# Two Helices on a DUF2255 Protein: Reading an Interface One Mutation at a Time

The target is a DUF2255 family protein from a Chloroflexota bacterium.

Target sequence: MTERFPADIQALLAQAEEIEIVTSEHDQGPRHVTIIWPVVDDQGHVLVRSVRGTRGRWFREAVANPSVAILVDGREIPATALVATDEERVAAASRGYRSKYPPGPSVDAMLRDRVLGTTLELVPR

Starting binder: SRELLDKLYDYLEKGFDEYKPFFAENIPGFEEIDASAKSKAEKRRALFDILAKLLEELEKEEEQ

Here is the predicted structure of the unmutated complex.
């Protein structure tokens, strides 16, 4: 639960404007690949959020089946998706989106109250 | 429109190039964005801004 990705993976995720998350309803089901925006906070937590809120297929699948993967820099990195239920991780994700991406309507959409509950932390698997 | 919103979500999530003719017809300035020398991610962010504005407009309409 407290394990972090290696520092080089954290740096890749912090610098990548977008990554892909691989999700499925269950381990033997079809895999779905979705482009998402990652942030990495000052403690090394990898955080993601659904702009579609709970209607995002990737979010629903990650909650139902936390065994996911990150596609970045040609690599497939196994991860476990954990719903961030604490205010600090949710706030850290919001700070990350504000600082990493140019200000504008897209960042504002990621910061809306209605999507804050779709904040997930990705941890190594 | 809902069709534009749905196609923008699909493009942002999956990168479906087949929607580009629809975007050219329905989004002022799309062809300039698509033809620019910027990265694919930067072009997607420009379209994400358009999506986000559509969402804001729909939310205002629902509050009335």
């Amino acid at each position: 639960m407290t394990e972090r990705f290696p520092a080089d993976i954290q740096a890749l995720l912090a610098q990548a404007e977008e990554i892909e998350i691989v999700t499925s309803e269950h381990d033997q089901g079809p895999r779905h690949v979705t482009i998402i925006w990652p942030v990495v906070d000052d403690q090394g937590h990898v955080l993601v959020r659904s702009v579609r809120g709970t209607r995002g297929r990737w979010f629903r699948e990650a909650v139902a089946n936390p065994s996911v993967a990150i596609l970045v820099d040609g690599r497939e990195i196994p991860a476990t998706a954990l719903v961030a239920t604490d205010e600090e991780r949710v706030a850290a994700a919001s700070r990350g989106y504000r600082s990493k991406y140019p200000p504008g309507p897209s960042v504002d959409a990621m910061l809306r109250d209605r999507v804050l509950g779709t904040t997930l932390e990705l941890v190594p698997r | 429109s809902r069709e534009l919103l749905d196609k923008l979500y699909d493009y942002l999530e999956k990168g479906f190039d087949e929607y580009k003719p629809f975007f050219a017809e329905n989004i002022p300035g799309f062809e300039e964005i698509d033809a620019s020398a910027k990265s694919k991610a930067e072009k997607r962010r420009a379209l994400f801004d358009i999506l986000a504005k559509l969402l804001e407009e729909l939310e205002k309409e629902e509050e009335q």

No binder described here was made or tested; the structures are computed models, and every effect on binding is a prediction.

## Position 48, facing W37 and V51

The first variant carried F48M, in the middle of the binder's helix 4. Predicted affinity decreased. F48 had packed against the target's W37, V51, S106 and M110, while M48 kept only V51 and S106. Methionine is greasy but flexible, so holding it still in the interface may cost more than holding a rigid ring. The working design kept F48.

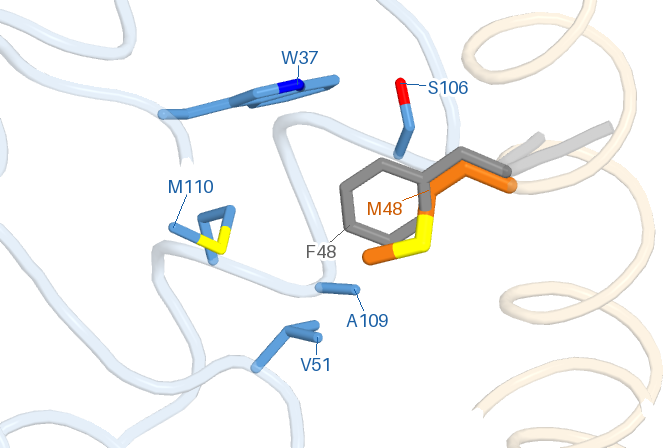
F48M, with the old side chain in gray, the new one in orange and target residues W37, V51, S106, A109 and M110 in blue. The close-ups each come from a single predicted structure, whose polar contacts are dashed; the text counts only contacts that most of the models share.

The same position was then changed by F48I, and predicted affinity decreased sharply. The model gave no reliable placement for I48, so its contacts can't be compared with those of F48. Isoleucine is also hydrophobic, which suggests that greasiness alone doesn't satisfy this site. Its side chain branches right beside the backbone, and that shape may suit the site poorly. F48 stayed.

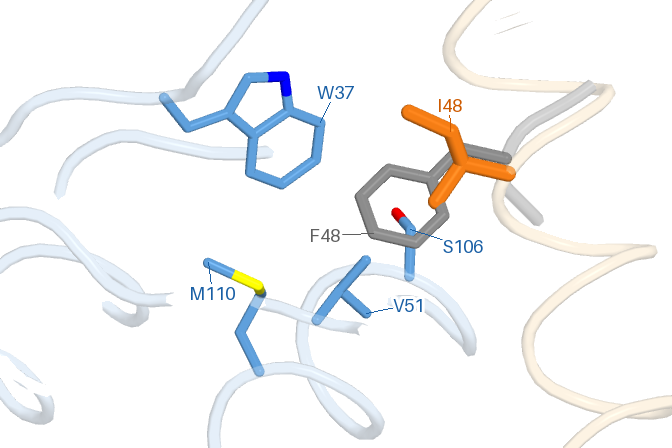
F48I, shown with target residues W37, V51, S106 and M110.

## The arginines near the end of helix 4

E59D shortened an acidic side chain near the end of helix 4. Predicted affinity was about the same. E59 had formed salt bridges with the target's R112 and R114; D59 kept only the one with R114. Aspartate carries the same negative charge on a shorter arm, which probably explains both the lost partner and the small effect. The mutation wasn't carried forward.

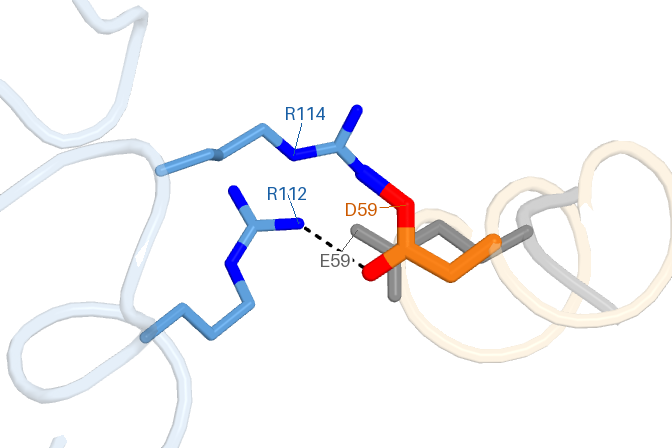
E59D, shown with target residues R112 and R114.

One helical turn earlier, L55F replaced a leucine that only grazed R112. Predicted affinity decreased. F55 made no lasting contact with the target, although the neighboring E56 picked up a salt bridge with R112. A phenyl ring adds bulk but no charge or hydrogen-bonding group, so it may have little to offer a site lined with arginines. L55 was retained.

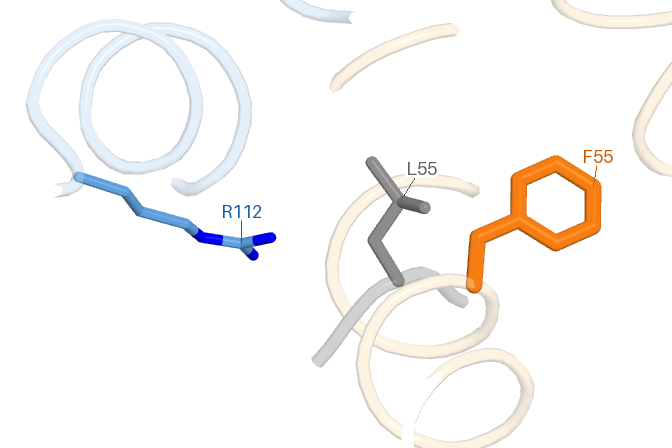
L55F, shown with target residue R112.

## From R52 across to P105

On helix 1, Y9K exchanged an aromatic residue for a charged one, and predicted affinity decreased sharply. Y9 had lain against the target's R52. K9 put a second positive charge close to that arginine, and repulsion between the two is the likely reason for the drop. F48 also lost its contact with M110. Y9 remained in the working design.

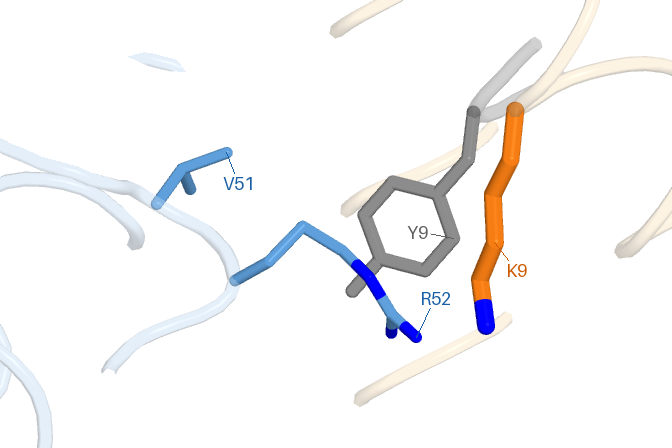
Y9K, shown with target residues V51 and R52.

Next came a pair on helix 4, A41K with A52M. Together they sharply decreased predicted affinity. K41 still packed against the target's E17 and E18, as A41 had, and M52 reached V51 and A109 as well as P105. Elsewhere, though, E13 lost its salt bridge with R52, and R45 gave up its salt bridge with E17 and its packing on P102 for hydrogen bonds to the backbone of P102 and P103 and packing on S106. The larger side chains may have disturbed those neighbors, but the pair doesn't show which mutation did the damage. Both alanines stayed.

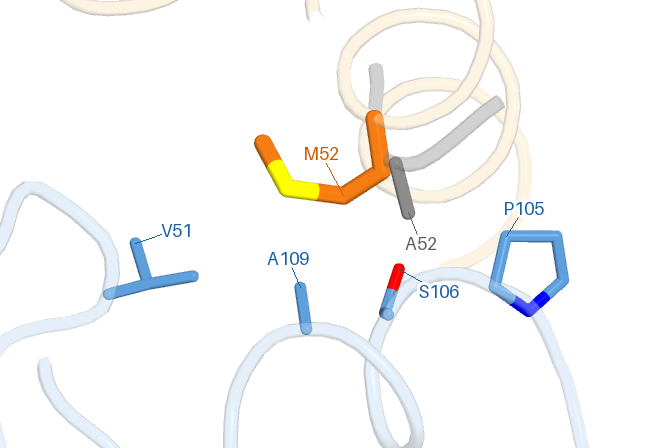
A52M, shown with target residues V51, P105, S106 and A109.

D49E lengthened an acidic side chain in the middle of helix 4, and predicted affinity hardly moved. D49 packed on P105 and hydrogen-bonded to both the backbone and the side chain of the target's S106. E49 kept all of this and added packing on S106, while D10 gained a salt bridge with R52. The two residues share the same acidic group, which probably explains why they were interchangeable here. The working design kept D49.

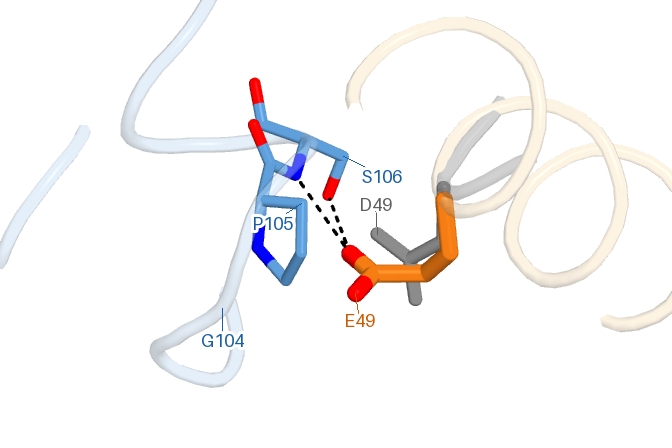
D49E, shown with target residues G104, P105 and S106.

D6E and E63A, near opposite ends of the binder, were introduced together. Predicted affinity increased, and both were carried forward. D6 had no lasting contact with the target, whereas E6 formed salt bridges with R52 and R55, and D10 also gained one with R52. Glutamate's extra length probably helped it reach the arginines. Position 63 made no steady contact before or after, so D6E looks like the more likely contributor, though neither mutation was tried alone.

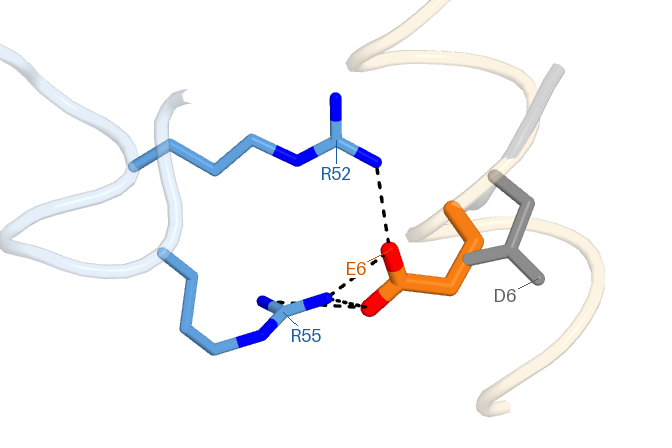
D6E, shown with target residues R52 and R55.

D49E was then repeated in this new working design, and again predicted affinity was about the same. E49 kept the contacts with P105 and both hydrogen bonds to S106, and again packed on S106 too. This time E59 lost its salt bridge with R114. The matching result in two backgrounds supports the idea that either acid can serve at this position. D49 was kept.

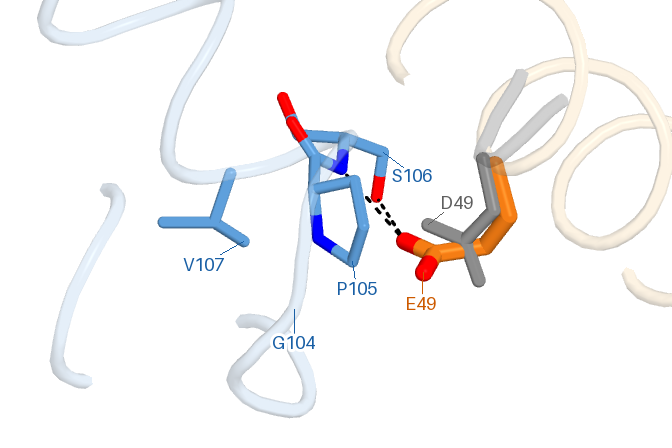
D49E in the updated working design, shown with target residues G104, P105, S106 and V107.

## Helix 4 from position 48 to position 55

L55Y returned to the position beside the arginines, and predicted affinity increased. L55 had packed on R112; Y55 instead packed on R114 and hydrogen-bonded to it. E56 gained a salt bridge with R112, while E59 lost its bridges to both arginines. Tyrosine is close to phenylalanine in size but adds a hydroxyl group, so its polarity may be what suits this site. Y55 joined the working design.

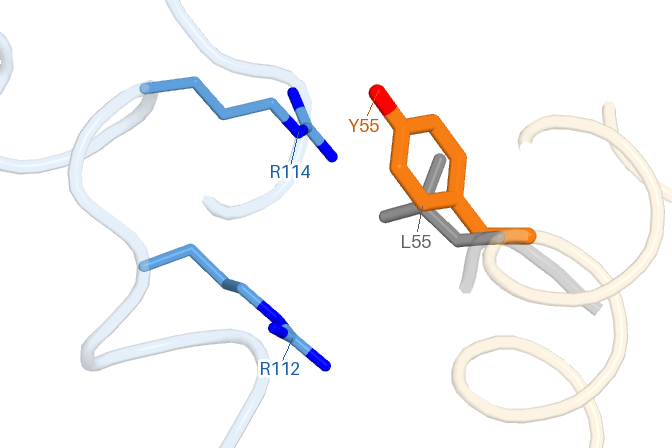
L55Y, shown with target residues R112 and R114.

F48L brought another hydrophobic side chain to position 48. Predicted affinity increased, and L48 was carried forward. Yet L48 only brushed W37 and S106, far less contact than F48 had made. The other changes were mixed: E59 regained its salt bridges with R112 and R114, while Y55 lost its contacts with R114 and Y9 its packing on V51. The recovered charge pairs may account for the gain; leucine's own contacts do not.

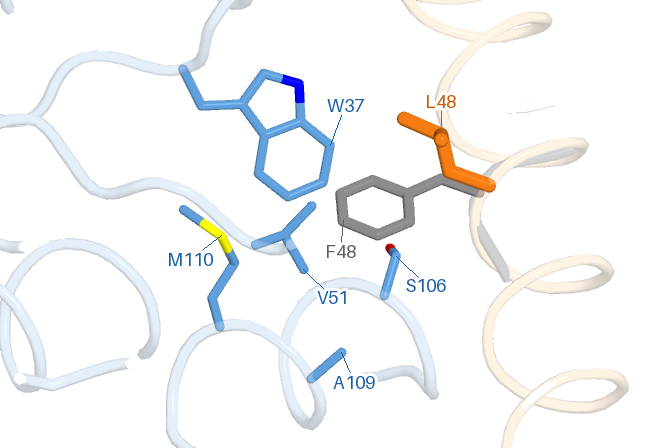
F48L, shown with target residues W37, V51, S106, A109 and M110.

D49S replaced the acid at position 49 with a small, neutral residue. Predicted affinity decreased. S49 still packed on P105 and hydrogen-bonded to the backbone of S106, but the hydrogen bond to the S106 side chain was gone. Serine is shorter and has no charge, so it probably anchors this spot less firmly. K14 also came close to the target's R57, an unfavorable pairing of like charges. D49 stayed.

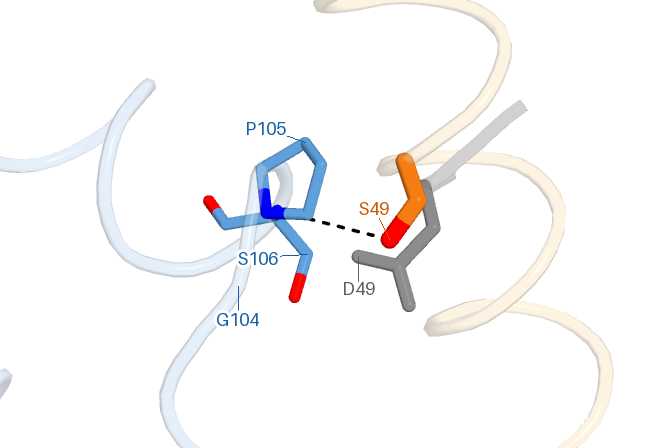
D49S, shown with target residues G104, P105 and S106.

## Both helices, from the target's strand to its arginines

E13D shortened an acid on helix 1, and predicted affinity decreased. The listed contacts were identical before and after: packing on the target's T34, a backbone-to-backbone hydrogen bond with I35 and a salt bridge with R52. They therefore don't explain the loss. One possibility is that the shorter aspartate reaches R52 less comfortably. E13 was kept.

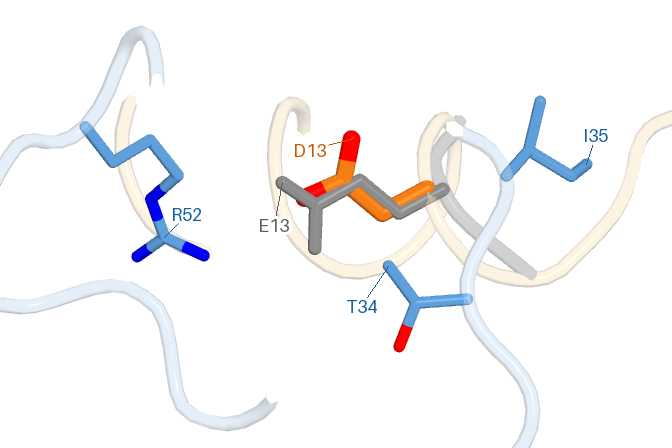
E13D, shown with target residues T34, I35 and R52.

A52Q and E59Q were combined on helix 4, and predicted affinity decreased sharply. A52 had packed on P105, and E59 had bridged R112 and R114. Neither glutamine had a trustworthy placement in the model. Glutamine is neutral, so E59Q removed the charge that had paired with two arginines, while A52Q put a larger polar group where a small one had fitted. Either could have hurt, and the pair doesn't separate them. Neither was kept.

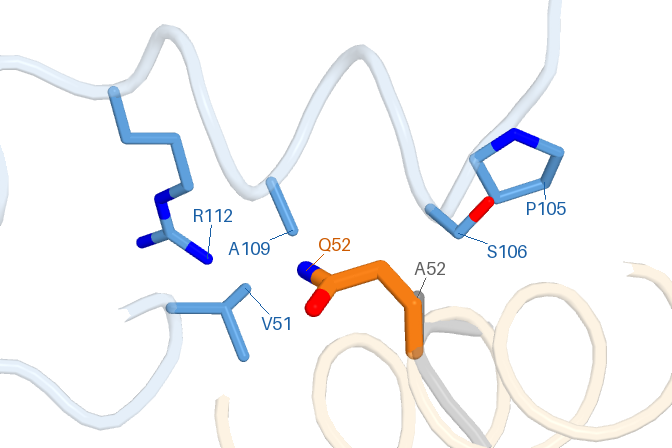
A52Q laid onto the earlier design's pose, shown with target residues V51, P105, S106, A109 and R112.

E6V and L48Y changed one residue on each helix. The result was another sharp decrease in predicted affinity. V6 lost the salt bridges that E6 had made with R52 and R55, as expected for a side chain without charge. Y48 touched W37, V51 and S106 only lightly. E59 also lost its bridges to R112 and R114, although E56 gained one with R112 and Y55 packed on R114. The two mutations can't be judged apart, and the working design kept E6 and L48.

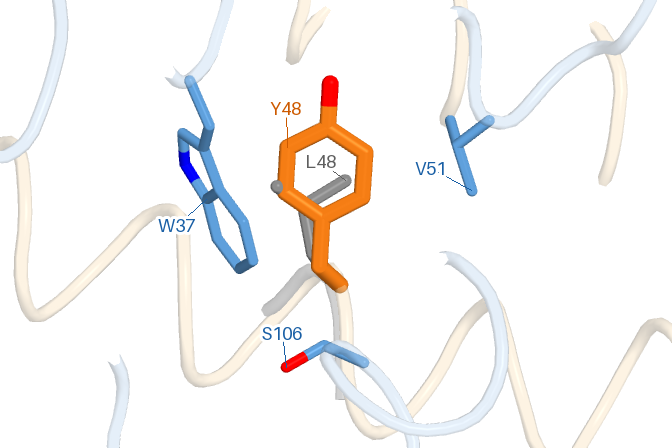
L48Y, shown with target residues W37, V51 and S106.

R45Y and K53Y placed two tyrosines on helix 4, and predicted affinity decreased sharply. R45 had formed a salt bridge with the target's E17 and packed on W37 and P102; K53 had only skimmed P105. Neither tyrosine was placed reliably. Tyrosine could still offer a ring to W37, but it can't replace the positive charge facing E17, which may be the larger loss. Again, the pair leaves the blame undivided. R45 and K53 remained.

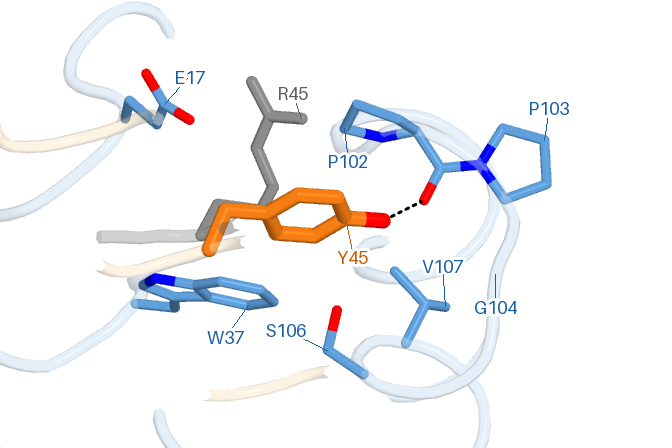
R45Y, shown with target residues E17, W37, P102, P103, G104, S106 and V107.

E42D and E59V were also tried as a pair, with a sharp decrease in predicted affinity. E42 had lightly touched E17, and D42 sat close to that same negative charge. V59 made no steady contact, so the salt bridges with R112 and R114 disappeared. Y9 gained packing on V51 and a hydrogen bond to R114, and L48 packed on W37, but these gains didn't compensate. Losing the charge at position 59 is a plausible cause, not an isolated one. Both glutamates stayed.

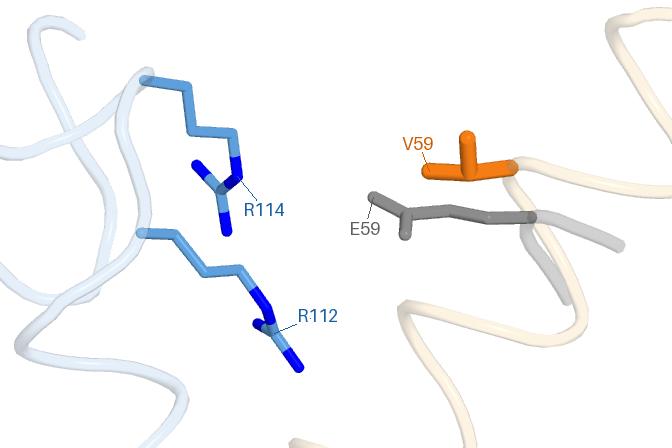
E59V, shown with target residues R112 and R114.

L12V trimmed a hydrophobic residue on helix 1, and predicted affinity was about the same. Both L12 and V12 only grazed the target's I35. E6 gained packing on R55 and L48 gained packing on W37, without a clear benefit. Because position 12 lies at the margin of the interface, a small change in greasy bulk probably matters little. L12 was retained.

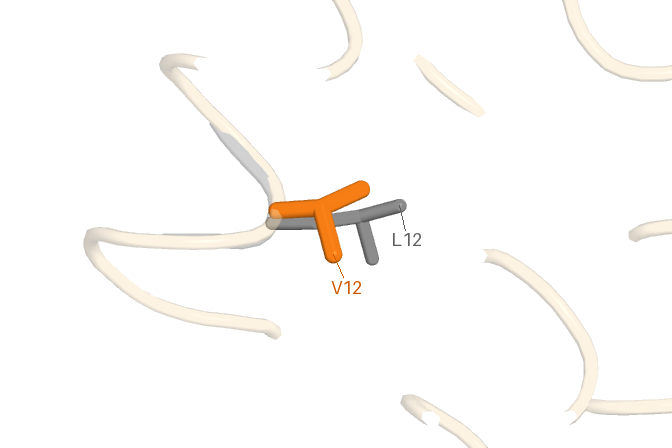
L12V, where no target residue is close enough to be drawn.

The best design overall was therefore the one carrying D6E, E63A, L55Y and F48L, with predicted affinity greatly increased over the starting binder.

Final binder: SRELLEKLYDYLEKGFDEYKPFFAENIPGFEEIDASAKSKAEKRRALLDILAKLYEELEKEEAQ

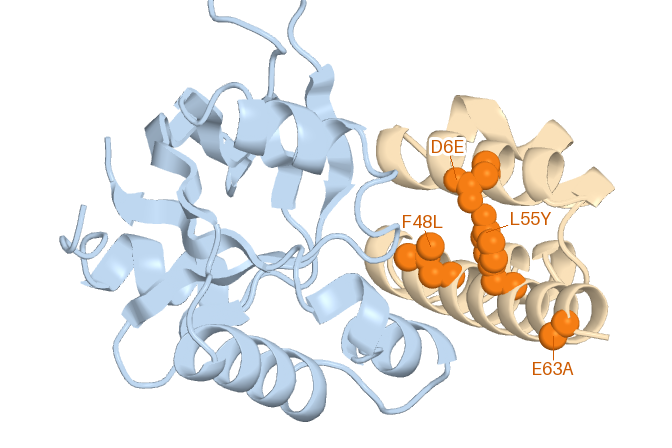
The whole final complex, with the target in pale blue, the binder in pale orange and the side chains that differ from the start as orange spheres.

## What this target wants from a binder

The predictions favor matching charge with opposite charge. The target's R52 and R55 call for acids on helix 1: glutamate at position 13 was preferred to aspartate, and glutamate at position 6 looks helpful, though it was only tested alongside other changes. Position 9 favors tyrosine over lysine, which would crowd R52 with like charge.

On helix 4, position 59 favors an acid facing R112 and R114. Aspartate was tolerated in the starting design, while both neutral replacements came in pairs that did badly. Arginine at position 45 suits E17, again with the caution that its replacement was tested in a pair. Position 49 accepts aspartate or glutamate beside S106, but serine was weaker.

Shape matters too. Position 48 favored leucine over phenylalanine, while methionine and isoleucine did worse than phenylalanine, so hydrophobicity alone is a poor guide there. Position 55 favored tyrosine over leucine, but phenylalanine did not help. Small alanines at positions 41 and 52 look safest, though larger residues there were only tried in combinations. Above all, the predictions advise against placing positive charge near R52 or giving up the acids that face the target's arginines.